Q: There are two sequences to work from, a bacterial protein and a nanobody meant to bind it.
The target, a DUF302 domain-containing protein: MQQLDYTVETKNNFEDTVISIEAKAQEKGFRVLAVHDVKATLESKGFNRDPLTIIEICNAKYASEVLAKDIKLALMLPCPICVYVEDNKTFISAMRPAAIPDFFPEADIKTIADEVDKIVVSILDEIK
The starting nanobody: QVQLVETGGGLVQAGGSLRLSCATSGFLELAILMGWYRQAPGKERELVASIIGDDRTNYADSVKGRFTISRDNAKNTISLEMNSLKPDDTAVYYCNIWSRLYPPGSNWGQGTQVTVSS

Folding the sequences together gives this model.
């Protein structure tokens, strides 16, 4: 059974980590569709939290292939990569694409999921 | 980080029933993936029942027709109703959830032991 997440601590600071993830994803053929500064959004509404940014990445070919297999895979797209601060340490955390096929056993997506999983893991590993 | 507390395990005779409960600290209605897993001694943890989104459910072949997963968003609980239990169902049972609103966590609860005697 595959873990649901891949989480690493990085020695880079929060802001540099966000920038590096965006650049690395593009190098690996993924487009950054959105960057959500969750702390800034919550502060604008009167709530406080430590830094959290969610970076949504997508590759149109892989996305098209999985959506053709099961439209409910839209709930898993685009792939989110989280950067957050906890106890003055910066972490990068991603949902493991390799864990998804167990939830969609009839969709025949394991090969695609494993390919995307290797890319997501490599993004995190090359930045940390 | 979402906290998970499993309850409802115990010792039961083969053919018996148990209902497991999983209390979550997050808003369950925002979860995308919800699952019950089990781990028998010397084996890897396996997903046995899941909910995707609102109410798409899936079950491992070994438990289909015997186990039912459900959720109660108002109580932030996920349940597993287990009927026609077999000795092979003996394991520690764990729940987990995933949502875009929380960083993915690698923490599991303590689990709840289910022991089915013949």
């Amino acid at each position: 059974m595959q873990q649901l997440d891949y989480t690493v601590e990085t020695k880079n600071n929060f802001e540099d980590t966000v920038i590096s993830i965006e650049a690395k994803a593009q190098e690996k053929g993924f487009r950054v569709l959105a960057v959500h500064d969750v702390k800034a959004t919550l502060e604008s509404k009167g709530f406080n939290r430590d830094p959290l940014t969610i970076i949504e990445i997508c590759n149109a070919k892989y996305a098209s292939e999985v959506l053709a297999k099961d439209i409910k895979l839209a709930l898993m797209l685009p792939c989110p990569i989280c950067v957050y601060v906890e106890d003055n340490k910066t972490f990068i955390s991603a949902m493991r694409p390799a864990a998804i096929p167990d939830f969609f056993p009839e969709a025949d997506i394991k090969t695609i999921a494993d390919e995307v999983d290797k890319i997501v893991v490599s993004i995190l590993d090359e930045i940390k | 980080q979402v906290q998970l507390v499993e309850t409802g395990g115990g010792l039961v005779q083969a053919g018996g029933s148990l209902r497991l409960s999983c209390a979550t600290s997050g808003f369950l209605e925002l979860a995308i993936l919800m699952g019950w897993y089990r781990q028998a001694p010397g084996k890897e943890r396996e997903l046995v029942a899941s909910i995707i989104g609102d109410d798409r459910t899936n079950y491992a072949d070994s438990v289909k027709g015997r186990f039912t997963i459900s959720r109660d968003n108002a109580k932030n609980t996920i349940s597993l109703e287990m009927n026609s239990l077999k000795p092979d169902d003996t394991a520690v049972y764990y729940c987990n959830i995933w949502s875009r609103l929380y960083p993915p966590g690698s923490n599991w609860g303590q689990g709840t032991q289910v022991t089915v005697s013949s």
What does the binding site look like?

A: It is mostly greasy, with charge around it. On the target, L75, M76, P78, P80, M95, F103, F104 and P105 offer hydrophobic surface, and L4 adds more near the start of the chain. Among them sit the acids D5, E56, D70 and D102 and the base K72. Some backbone groups are also open to hydrogen bonds. Residues in both chains are numbered straight along the sequence shown. Every structure and every outcome discussed here is computed; none has been measured in a laboratory.

Q: Take the G105F mutant first. G105 is in CDR3 and makes only marginal contact with the target's D5. Does the edit undermine what the starting design already does well?

A: No, it builds on it: the mutant is predicted to be better, and F105 is carried forward. F105 itself still only grazes D5. Elsewhere, the binder's R45 now meets the target's M1, and P104 reaches S93. Glycine has no side chain, so the gain may come from added aromatic surface near the target, but the contacts explain it only in part.

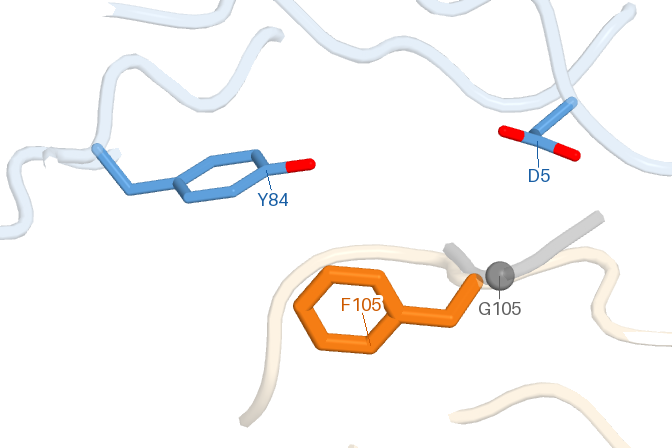
Close-up of G105F, with the old side chain in gray, the new one in orange, and the target's D5 and Y84 in blue. In every panel, a dashed line is a polar contact in that particular model; the discussion ignores those that don't recur across predictions.

Q: My supervisor asked me to check R100I, also in CDR3. R100 forms a salt bridge with the target's E56, hydrogen-bonds through its side chain to the backbone of M76 and P78, and lies against P80. Is this mutant a better binder than the running best?

A: No, it's predicted to be a far poorer one, and R100 stays. The model no longer places I100 with any confidence, so there are no new contacts to read. The likely reason is charge: isoleucine can neither pair with E56 nor hydrogen-bond through its side chain.

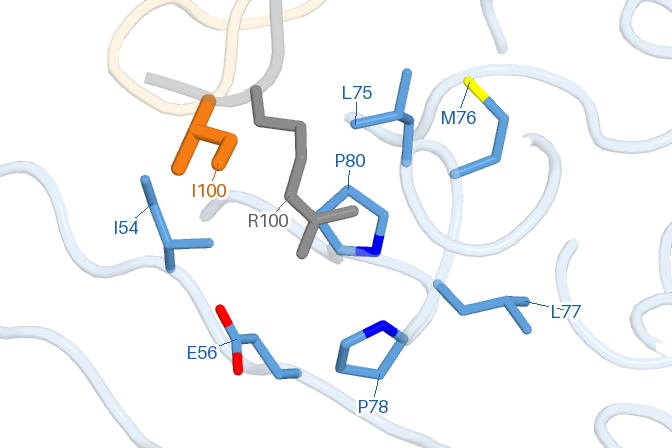
Close-up of R100I, with the target's I54, E56, L75, M76, L77, P78 and P80.

Q: Now two edits together, I52V+P104A. I52, in CDR2, packs against the target's F103 and F104. P104, in CDR3, touches D5, S93 and A94 and has a backbone hydrogen bond to S93. Is this mutant predicted to bind more strongly?

A: Yes, it appears to bind more strongly, and both edits join the running best. V52 keeps both phenylalanines. A104 has only a light touch on D5 and S93, and a backbone hydrogen bond from the binder's S106 to D5 is lost. In exchange, F105 now packs against the target's L4, M95 and F103. That new hydrophobic contact may outweigh the losses, but the pair can't be split to say which edit helps.

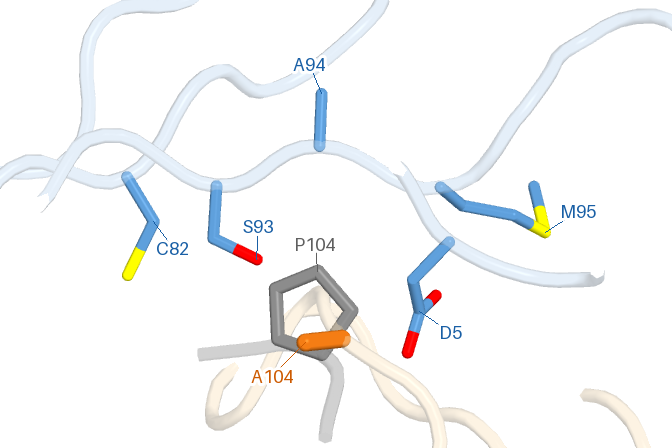
Close-up of P104A, with the target's D5, C82, S93, A94 and M95.

Q: What about N58L in CDR2? The N58 side chain hydrogen-bonds to the backbone of the target's F103, and the residue also packs on P105. Does binding get worse or better?

A: Worse, most likely, and by a wide margin, so N58 stays. L58 still packs on P105 but has lost the hydrogen bond. F105 also loses its contacts with L4 and F103 and its backbone hydrogen bond to D5, while the binder's W108 gains a hydrogen bond to the target's Q3. Leucine's side chain can't hydrogen-bond, which probably leaves a polar group on the target unsatisfied.

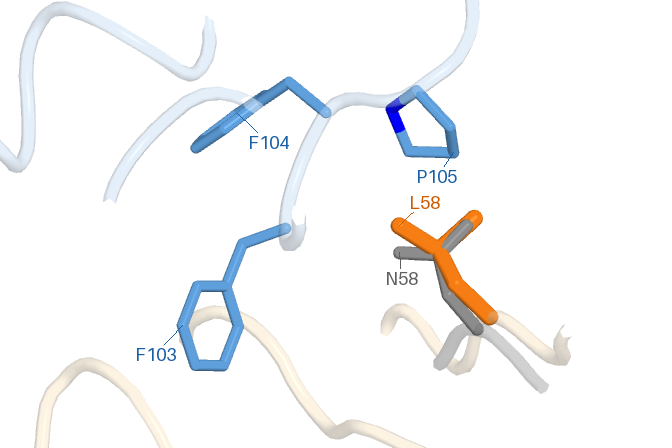
Close-up of N58L, with the target's F103, F104 and P105.

Q: Then I32P+R56K. I32, in CDR1, packs on the target's L75. R56, in CDR2, forms a salt bridge with D70 and lies along K72. Does this mutant undermine what the running best does well?

A: Yes, it undermines it, with a predicted outcome far worse than the running best; neither edit is kept. Oddly, P32 still meets L75, and K56 still has both the salt bridge and the K72 contact. The changes are elsewhere: F105 loses L4 and M95, and the binder's W98 leaves P80 for the target's L4, A99 and I100. Proline restricts the backbone, so it may have shifted the loops, but the two edits weren't separated.

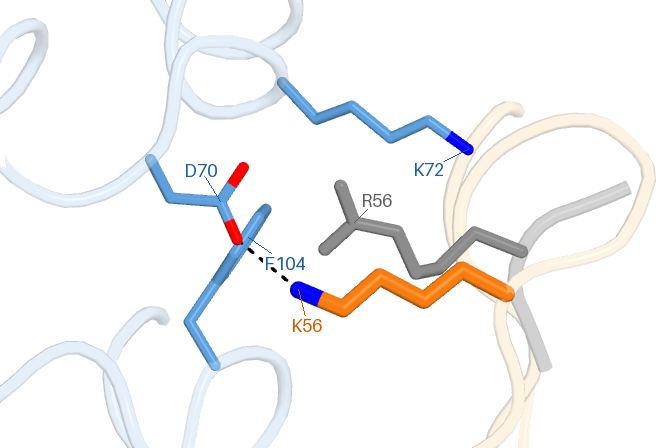
Close-up of R56K, with the target's D70, K72 and F104.

Q: Next, P103L in CDR3. P103 packs on the target's I54, P80 and C82. Is this mutant a better binder than the running best?

A: No, it's predicted to be a poorer binder, and P103 stays. L103 holds on to P80 and C82 but drops I54. Leucine is hydrophobic too, so greasiness alone doesn't seem to be enough here; proline's rigid shape may suit the spot better.

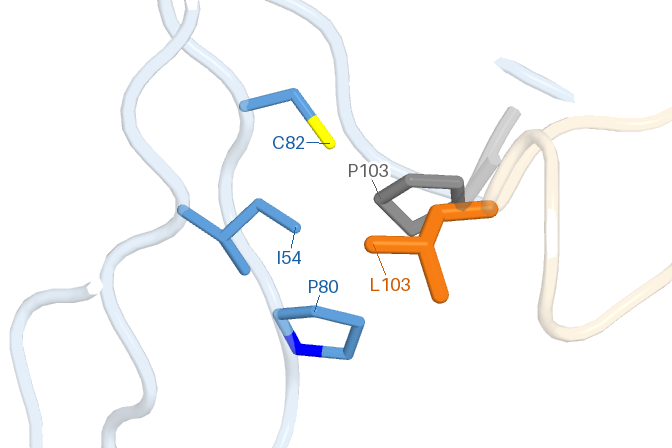
Close-up of P103L, with the target's I54, P80 and C82.

Q: Consider G53L+R56G, both in CDR2. G53 just grazes the target's L75, while R56 has its salt bridge with D70 and its contact with K72. Is the mutant predicted to bind more strongly?

A: No, it appears to bind far more weakly, and both original residues remain. The modelled pose is too uncertain to show what L53 or G56 touches. Glycine certainly removes the charge that paired with D70, a plausible part of the loss, though the bulkier L53 could be to blame as well.

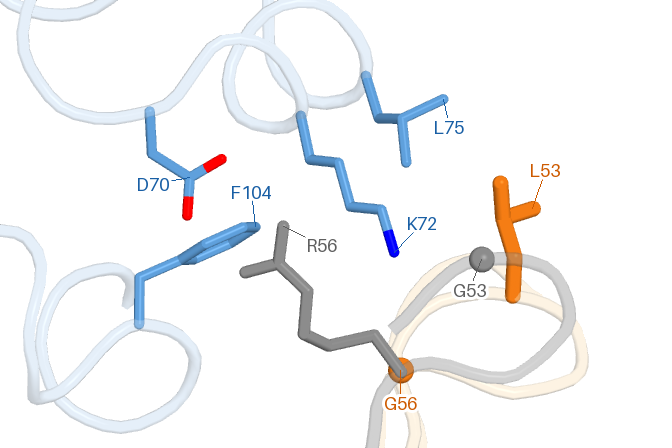
Close-up of R56G and G53L, with the target's D70, K72, L75 and F104.

Q: Here is R56D+F105L. R56 is as before. F105 packs on the target's L4, D5, M95 and F103, with a backbone hydrogen bond to D5. Can you tell me whether binding gets worse or better?

A: Worse, most likely, so R56 and F105 both stay. D56 swaps partners, forming a salt bridge with the target's K72 in place of D70. L105 keeps only a faint contact with D5, and the binder's W108 comes away from L4. The smaller, non-aromatic leucine probably covers less of the greasy surface, but the charge reversal at 56 may matter too.

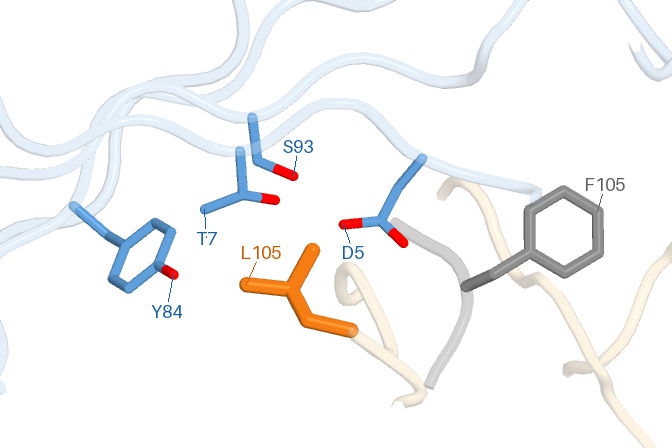
Close-up of F105L, with the old binder laid onto the new pose and the target's D5, T7, Y84 and S93.

Q: And I32L+R56S? I32 packs on the target's L75, and R56 still pairs with D70 and touches K72. Does this undermine the running best?

A: Yes, it undermines it, and the predicted drop is large. Neither edit is carried forward. L32 keeps L75 and even adds M76, but S56 has only a hydrogen bond to K72. The N58 hydrogen bond to the backbone of F103 goes, as do F105's contacts with L4 and M95. Since L32 loses no contact of its own, the missing positive charge at 56 is the likelier problem, though the pairing leaves that unproven.

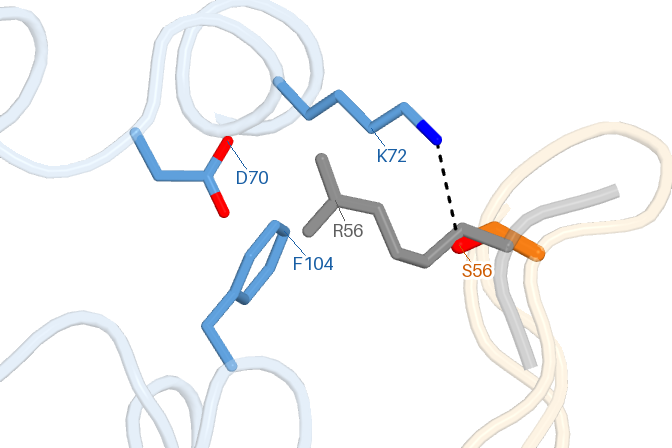
Close-up of R56S, with the target's D70, K72 and F104.

Q: I'd be grateful for a view on L101E+Y102F, in CDR3. L101 only brushes the target's I54, and Y102 has no steady contact with the target. Is this the better binder?

A: Yes, it's predicted to be the better binder, and E101 and F102 enter the running best. Their own contacts hardly change: E101 still brushes I54, and F102 has no steady partner. The neighbouring R100 shows a hydrogen bond to the backbone of M76, but earlier models had that too. The contacts don't really explain this gain, nor do they say which edit brings it.

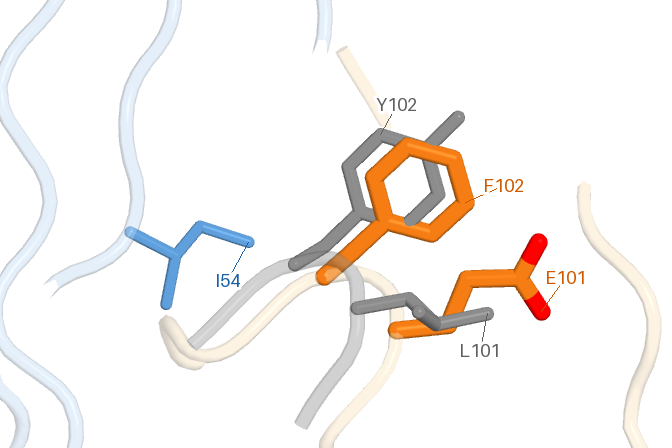
Close-up of L101E and Y102F, with the target's I54.

Q: Back to CDR2 with V52Q. V52 packs on the target's F103 and F104. Is this mutant predicted to bind more strongly?

A: No, it appears to bind far more weakly, and V52 stays. The model can't settle on a position for Q52, so its contacts are unknown. The likely reason is polarity: glutamine's amide is poorly suited to a spot facing two phenylalanines, where isoleucine and valine both pack well.

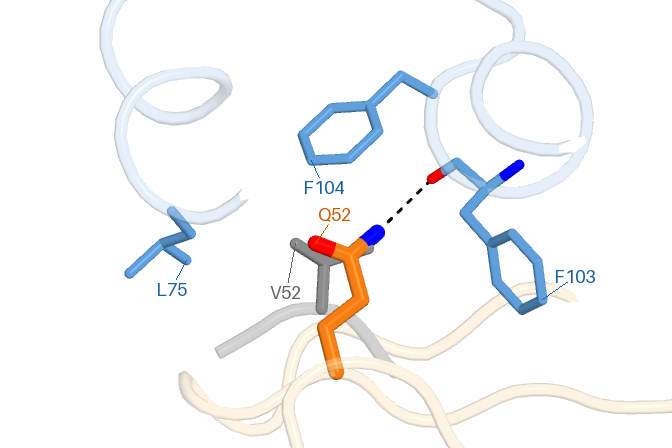
Close-up of V52Q, with the target's L75, F103 and F104.

Q: L30M is in CDR1, where L30 has no steady contact with the target. Does binding get worse or better?

A: Most likely neither. The mutant is predicted to be on par with the running best, which keeps L30. M30 has no steady contact either. Around it, R100 gains a hydrogen bond to the backbone of the target's L75 but no longer packs on P78, and F102 touches L52. One hydrophobic residue replaces another away from the interface, so little change is unsurprising.

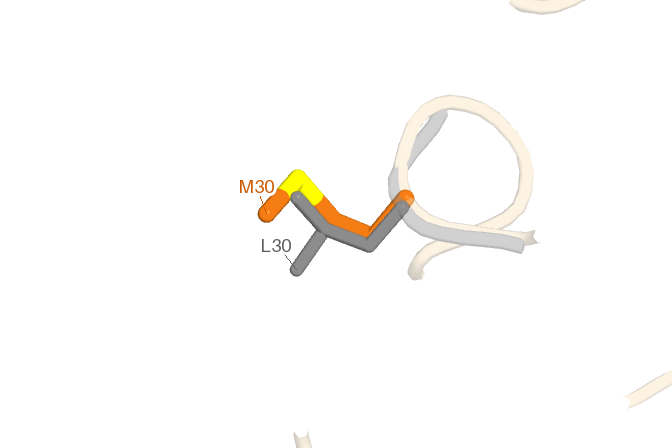
Close-up of L30M, where no target residue is close enough to be drawn.

Q: Then L33F+F105L. L33, in CDR1, packs on the target's M76 and F103. F105 packs on L4, D5, M95 and F103 and has its backbone hydrogen bond to D5. Does this mutant build on the running best?

A: No, it undermines it, and the predicted loss is large; L33 and F105 stay. Neither new side chain is placed confidently, so the contacts can't be compared. F33 may be too bulky for the space L33 fills, but L105 was also present in an earlier losing pair, so the blame can't be assigned.

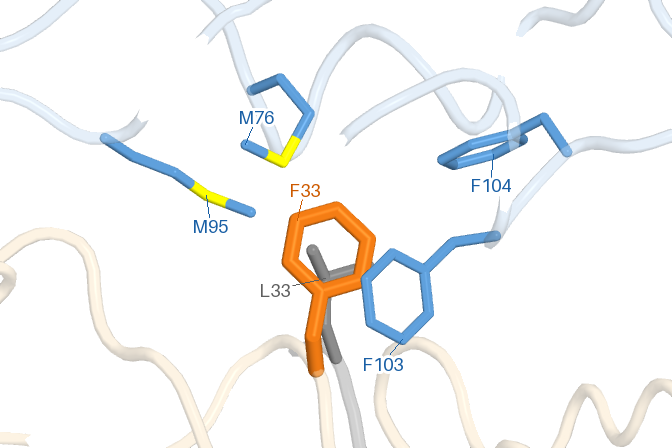
Close-up of L33F, with the target's M76, M95, F103 and F104.

Q: Another CDR3 pair is W98L+R100M. W98 packs on the target's M76, P80 and M95. R100 has its salt bridge with E56, its hydrogen bonds to the backbone of M76 and P78, and packing on P78. Is this a better binder?

A: No, it's predicted to be a far poorer one, and both residues stay. The pose is lost, so nothing reliable can be said about L98 or M100. Methionine, like isoleucine before it, has no charge for E56, which fits the result; losing the broad aromatic W98 may add to it.

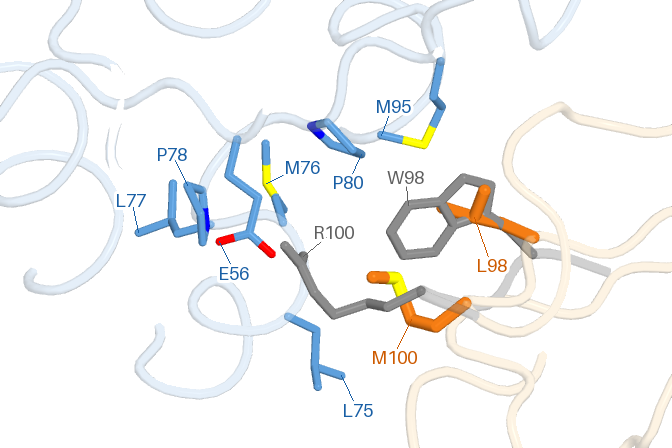
Close-up of R100M and W98L, with the target's E56, L75, M76, L77, P78, P80 and M95.

Q: N58L comes up again, now with E101 and F102 in place. N58 still hydrogen-bonds to the backbone of the target's F103 and packs on P105. Is the mutant predicted to bind more strongly this time?

A: No, it appears to bind more weakly, though the drop is less severe than before. N58 stays. L58 again packs on P105 without the hydrogen bond, and R100 loses its packing on P78. The same explanation holds: leucine can't replace the polar contact.

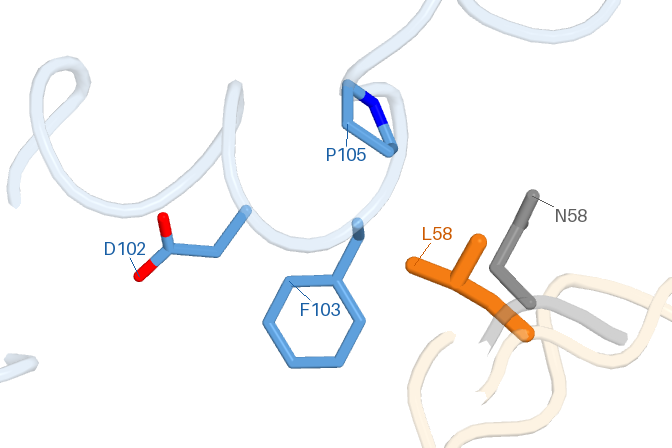
Close-up of N58L, with the target's D102, F103 and P105.

Q: So which design comes out on top?

A: The one carrying G105F, I52V, P104A, L101E and Y102F, predicted to be far better than the starting nanobody.
The overall best: QVQLVETGGGLVQAGGSLRLSCATSGFLELAILMGWYRQAPGKERELVASIVGDDRTNYADSVKGRFTISRDNAKNTISLEMNSLKPDDTAVYYCNIWSREFPAFSNWGQGTQVTVSS

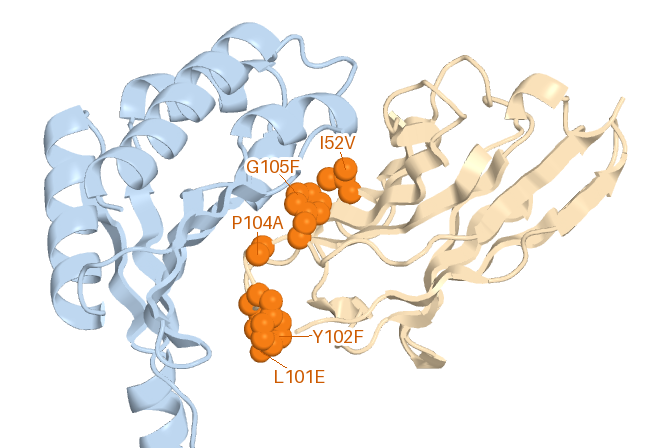
The whole final complex, with the target in pale blue, the binder in pale orange, and the side chains that differ from the start as orange spheres.

Q: What does this target want from a binder?

A: The predictions favor a positive charge at 100 to meet the target's E56; both uncharged replacements fare far worse, though one came with W98L. At 58 they favor a polar side chain that can hydrogen-bond to the backbone of F103, and leucine loses out twice. Position 52 wants a compact hydrophobic residue against F103 and F104, not a polar one. Proline suits 103 better than leucine does.

An aromatic at 105 looks useful beside L4, M95 and F103, and arginine at 56 looks worth keeping near D70. Both lessons are less certain, because leucine at 105 and every replacement at 56 were tried only alongside another edit. L33 and W98 also fill greasy parts of the site, but neither was tested alone. Positions 101 and 102 tolerate change, and the pair E101 and F102 is favored for reasons the contacts don't show. Above all, avoid trading a charged or hydrogen-bonding side chain for a merely greasy one where the target offers a polar partner.